# Editing a minibinder against a DUF1653 protein

The binder covers a patch of β-strands and neighbouring loops on a DUF1653 domain-containing protein from Magnetococcus. This surface mixes aromatic, aliphatic and charged side chains and reaches one helix.

Target sequence, possibly a single domain of the protein: MPPTTVKTGRYRHYKGGTYRVLGMVRHSEDERWMVHYLCEYDNNSAWVRPLHNWLSEPAPGILRFAPLDETMEN

Starting binder, 89 residues: MEDVELYIAIRDPDRDDDGAVRVFEVEAEISAEELESMSSEELYEAAKRLLRENGLEDALRRLEADNGKAAGIINPKGDLYPLYPRDED

Nothing here is measured: the structures are predicted, and every effect on binding reflects how a model rates the interface. Each mutant is made from, and compared with, the best design so far, called the parent. All edits are in the binder.

## G19L

What does leucine do in place of a loop glycine?

Result: Computed binding goes down sharply. Gly19 only grazes the target's Val48, Arg49 and Pro50, and the mutant cannot be placed reliably. The loop may need glycine's flexibility or small size.

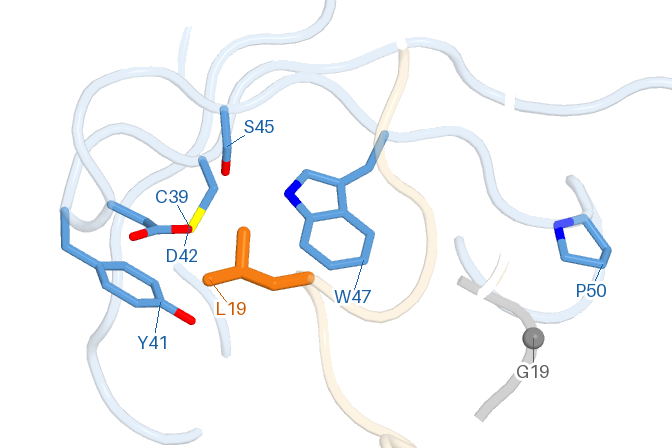
G19L overlaid on the parent's pose near target Trp47 and Pro50, with the old residue gray, the new one orange and the target blue. These views use one predicted model apiece and draw its polar contacts as dashes; only those that persist from model to model count as bonds in the text.

## D18L

How does leucine compare with the adjacent aspartate?

Result: The modelled interaction gets much weaker. The backbone of Asp18 hydrogen-bonds to target Asn53, while the mutant has no dependable binding position. Leucine also has a backbone to offer, so aspartate's charge or its influence on loop shape probably matters.

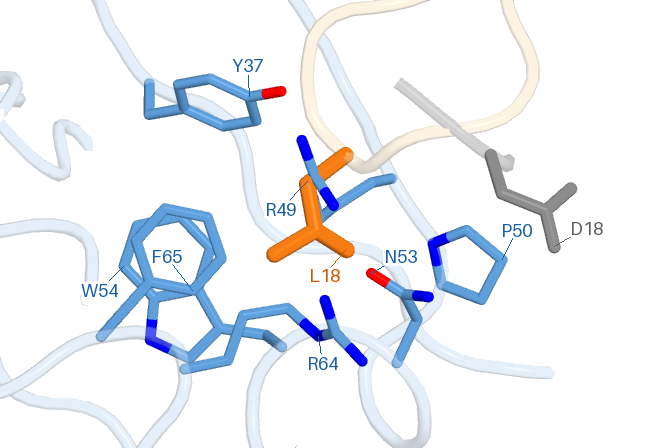
D18L overlaid on the parent's pose, by target Arg49, Asn53 and Arg64.

## R22A

What follows from shortening an arginine in the second strand?

Result: The predicted effect is strongly negative. Arg22 lies against target Ser45 and Trp47; with alanine, the complex becomes uncertain. A long side chain can cover an aromatic ring in a way that a methyl group presumably cannot.

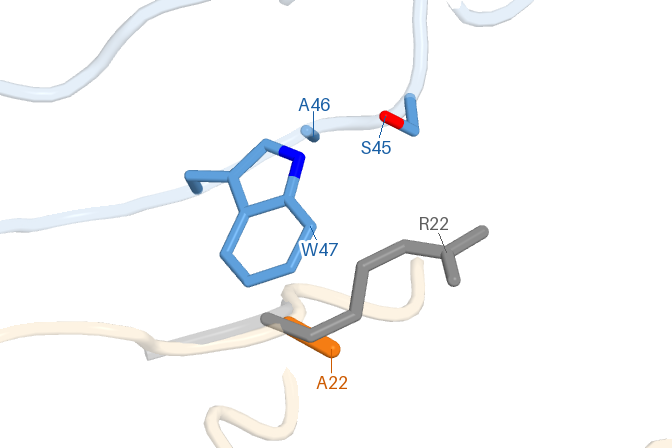
R22A overlaid on the parent's pose, beside target Ser45, Ala46 and Trp47.

## D79T

How does threonine serve in place of aspartate in the fourth strand?

Result: This edit is expected to enhance affinity, and the mutant becomes the parent. Asp79 forms a salt bridge with target Arg26, whereas Thr79 rests against target Ser28. Branched threonine favors β-strands, which may outweigh the lost charge pair.

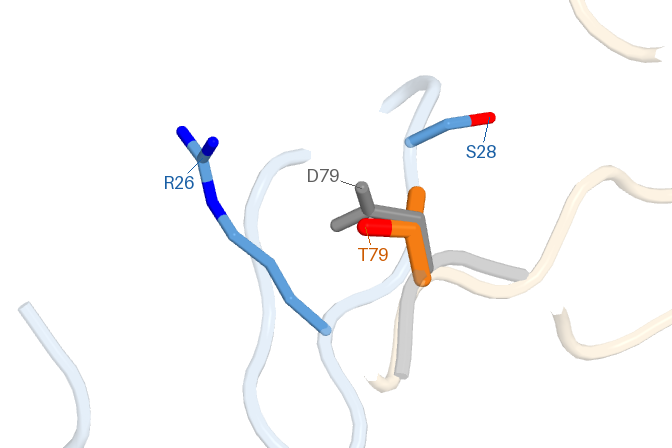
D79T with target Arg26 and Ser28.

## R15Y + V21I + R22Y

What do two tyrosines and an isoleucine do together?

Result: The mutant is inferior by the score, so the parent stays. Loop residue Tyr15 still meets target Trp47 but lacks arginine's salt bridge to target Asp42. Ile21 keeps the backbone bond to target Val48 and adds packing there, while Tyr22 retains contact with target Ser45 and Trp47. No single edit can be blamed.

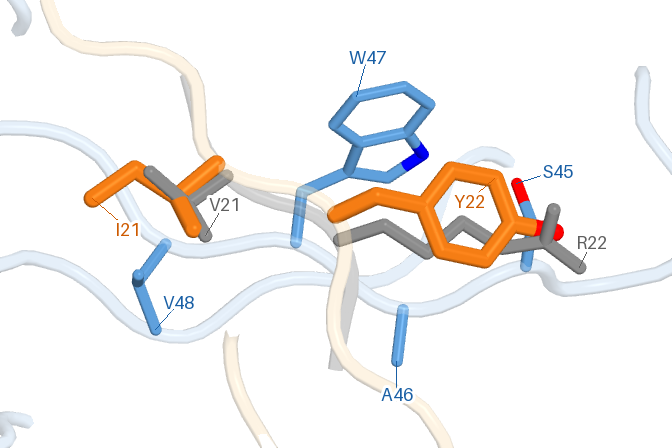
R22Y and V21I beside target Ser45, Ala46, Trp47 and Val48.

## E33A

What happens when a glutamate in the first helix becomes alanine?

Result: Computed binding holds level, and the edit is not kept. Neither residue makes lasting contact with the target.

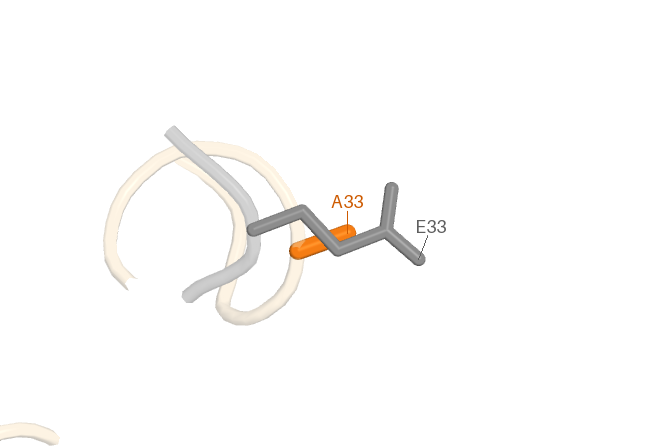
E33A, with no target residue near enough to draw.

## R15E

What does reversing the charge at position 15 do?

Result: The predicted effect is neutral, leaving the parent in place. Glu15 gives up the salt bridge to target Asp42 but still touches target Trp47. That charge pair appears dispensable, so its loss alone is unlikely to explain the earlier triple mutant.

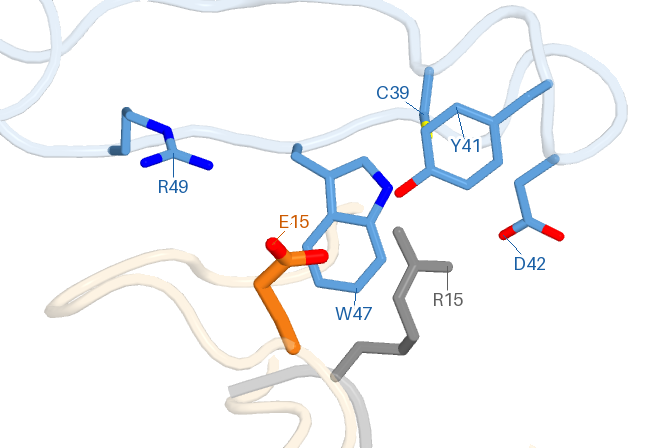
R15E near target Asp42, Trp47 and Arg49.

## D12W

How does tryptophan fare in place of this loop aspartate?

Result: The modelled interaction is about as strong as before, and Asp12 stays. Both residues lean on target Trp47, and in the mutant the binder's Val21 also packs against target Val48. The extra aromatic bulk brings no evident benefit.

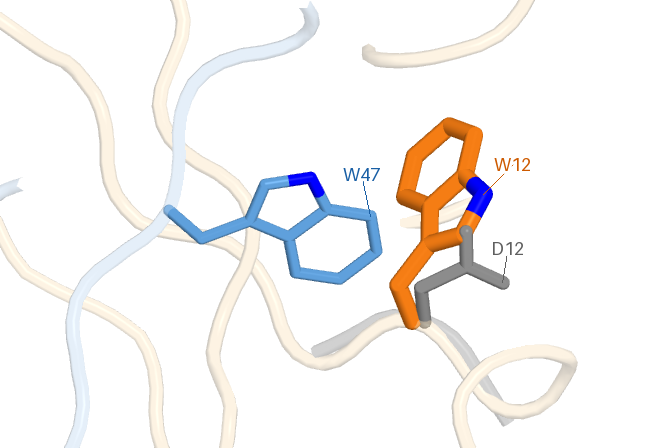
D12W beside target Trp47.

## V21Y

What comes of an aromatic ring at position 21 in the second strand?

Result: The mutant ties with the parent by the score and is set aside. Tyr21 preserves the backbone bond to target Val48 and adds packing with target Met34 and Val48. Meanwhile, binder Tyr7 loses target His36, and binder Leu80 loses target Met34. Gains and losses may cancel.

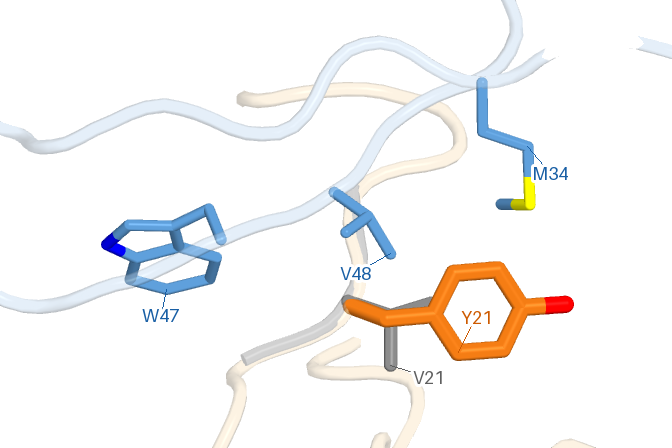
V21Y with target Met34, Trp47 and Val48.

## D12N + I74V + Y81Q

How do these edits in a loop and two strands combine?

Result: Expected affinity hardly moves, and none is kept. Asn12 drops contact with target Trp47, Val74 still meets target Val25, and Gln81 only brushes target Ser28, where tyrosine packed. Binder Thr79 gains target Arg26 as Leu80 loses target Met34. The combination is tolerated, though individual effects could offset one another.

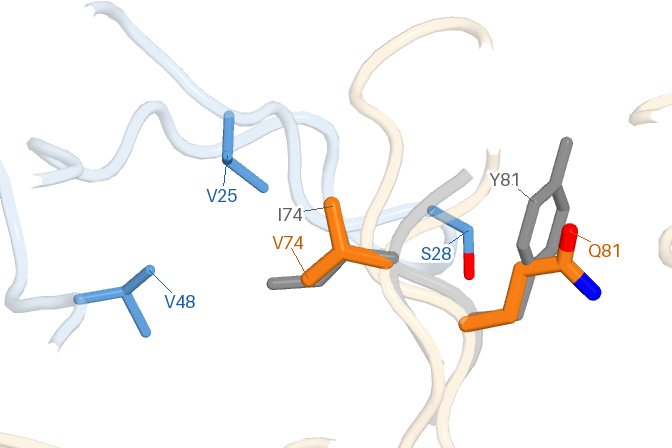
I74V and Y81Q with target Val25, Ser28 and Val48.

## L80R

What does arginine do in place of the fourth strand's leucine?

Result: Computed binding falls steeply. Leu80 pairs its backbone with target Arg26 and Ser28 and sets its side chain against target His27 and Met34. With arginine, no trustworthy arrangement emerges, plausibly because a long, charged group suits this hydrophobic contact poorly.

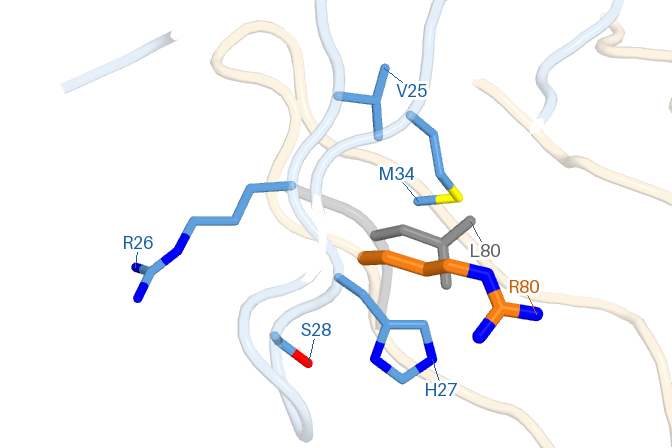
L80R overlaid on the parent's pose, among target Arg26, His27, Ser28 and Met34.

## V21L

How does leucine compare with valine at position 21?

Result: The modelled interaction gets stronger, and this mutant is the new parent. Leu21 keeps the backbone bond to target Val48 and adds side-chain packing there; binder Asp18 also gains a hydrogen bond to target Asn53. Tyrosine and isoleucine reach that valine too, so contact alone does not explain the gain. Leucine's shape may disturb its surroundings less.

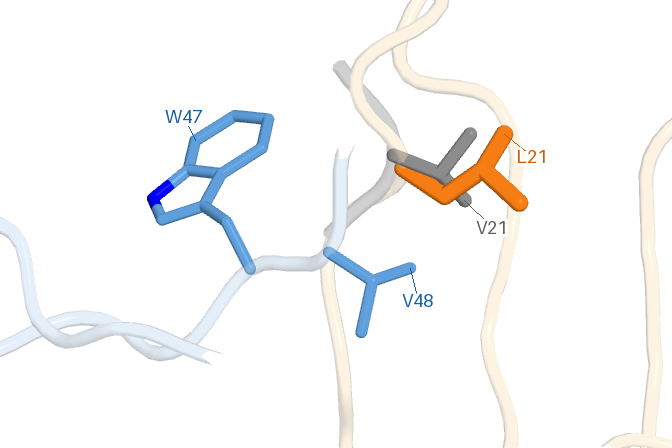
V21L beside target Trp47 and Val48.

## D18P

What does proline do at loop position 18?

Result: A large reduction in affinity is expected. In this parent, Asp18 hydrogen-bonds to target Asn53 and forms a salt bridge with target Arg64. The proline mutant finds no convincing placement. Like leucine, proline lacks the carboxylate, and it may also distort the loop.

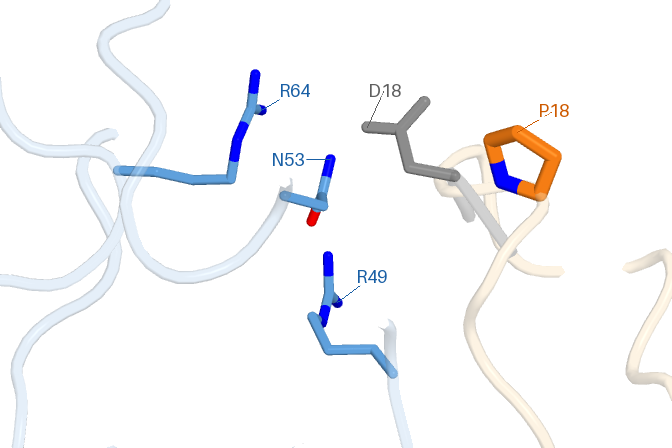
D18P overlaid on the parent's pose, near target Arg49, Asn53 and Arg64.

## V23K

How does lysine fare in place of this second-strand valine?

Result: The mutant is far inferior by the score. Val23 pairs its backbone with target Ala46 and nestles against target Ala46, Trp47 and Val48. Lysine leaves the binding position unresolved, probably because burying a charge among these nonpolar groups is costly.

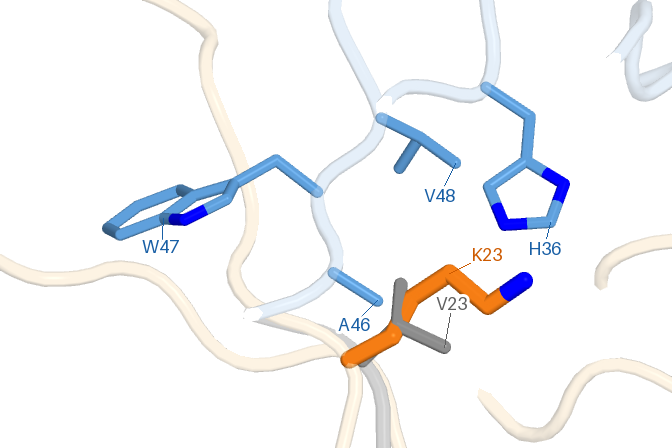
V23K overlaid on the parent's pose, by target His36, Ala46, Trp47 and Val48.

## V23I

And isoleucine at the same position?

Result: Computed binding is essentially unchanged, so valine stays. Ile23 retains valine's contacts and also reaches target His36. The site seems to accept either branched, nonpolar residue without rewarding the larger one.

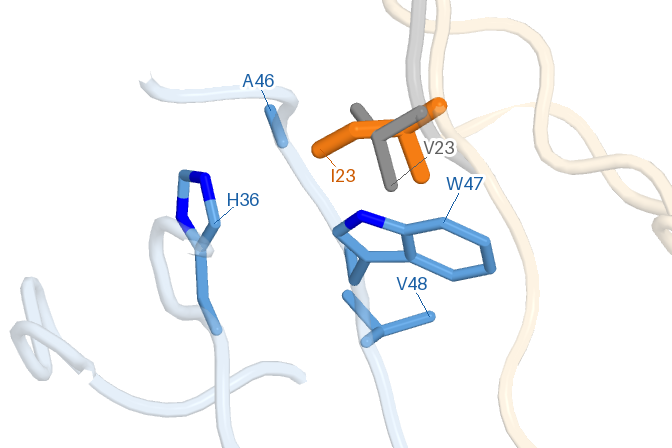
V23I with target His36, Ala46, Trp47 and Val48.

## L80D

What does a negative charge do at position 80?

Result: The predicted effect is negative, and Leu80 is retained. Asp80 loses leucine's backbone pairing and packing, merely skimming target Arg26 and Trp33. Binder Gly78 loses its backbone bond to target Arg26, and binder Thr79 and Tyr81 leave target Ser28. Tyr81 now meets target Val25, and binder Leu83 meets target His27. The strand appears to shift, and the outcomes with both charges suggest a need for a nonpolar side chain.

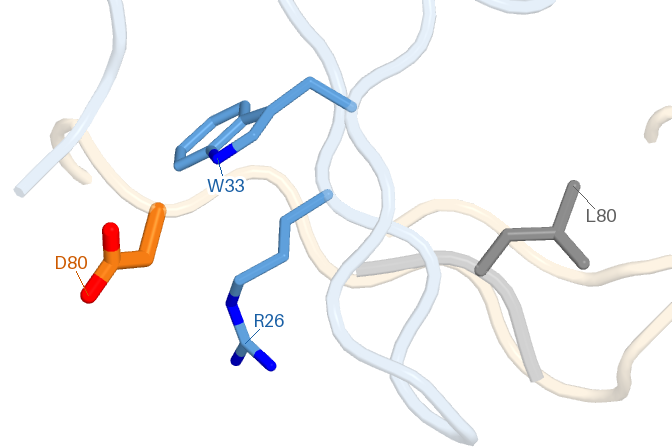
L80D with the parent overlaid on the mutant's pose, near target Arg26 and Trp33.

## E5T + A20K + E29R

What follows from three edits that make the binder more positive?

Result: Computed binding goes up, and all three are carried forward. Positions 5, in the first strand, and 29, in a loop, have no persistent target contact before or after. Loop residue Ala20 touches target Arg49; Lys20 also reaches target Trp47, although it brings a like charge near that arginine. Binder Asp18 takes over from Asp17 in a salt bridge with target Arg49. The added packing may help, but no edit can be credited alone.

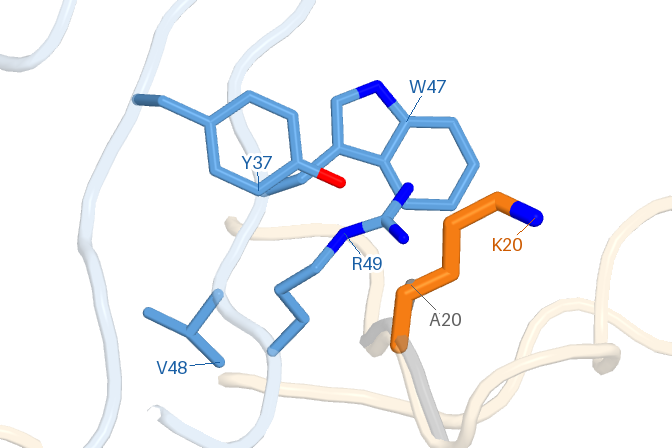
A20K beside target Tyr37, Trp47, Val48 and Arg49.

## The resulting design

The best design carries E5T + A20K + V21L + E29R + D79T. It is far superior to the start by the score, and its interface is predicted with confidence.

Final sequence: MEDVTLYIAIRDPDRDDDGKLRVFEVEARISAEELESMSSEELYEAAKRLLRENGLEDALRRLEADNGKAAGIINPKGTLYPLYPRDED

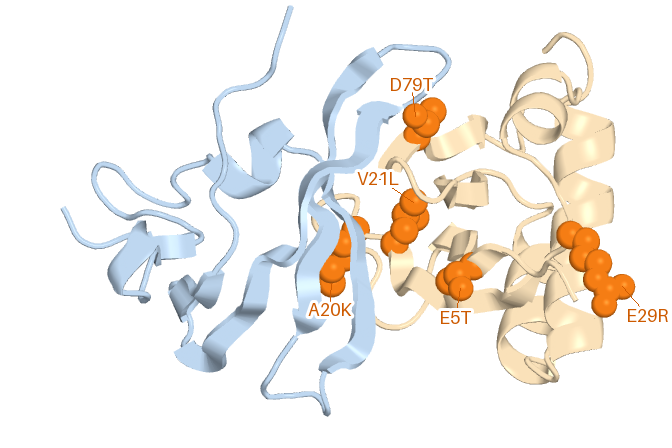
The final complex, with the target pale blue, the binder pale orange and side chains that differ from the start as orange spheres.

## What this target wants

The predictions favor a binder that pairs backbones along two stretches: binder positions 21 and 23 with target Val48 and Ala46, and binder positions 78 and 80 with target Arg26 and Ser28. On these strands they favor leucine at 21, valine or isoleucine at 23, threonine over aspartate at 79, and leucine at 80 against target His27 and Met34. Binder Arg22 supplies a long side chain beside target Trp47.

In the binder's loop, the models prefer glycine at 19 and aspartate at 18, whose final partners are target Arg49, Asn53 and Arg64. Lysine at 20 is supported only as part of a combination. Binder positions 12, 15 and 33 tolerate the single edits tried, and the salt bridges to target Asp42 and Arg26 appear optional.

The changes to avoid, as modelled, are lysine at 23, either charge at 80, alanine at 22, leucine at 19, and leucine or proline at 18.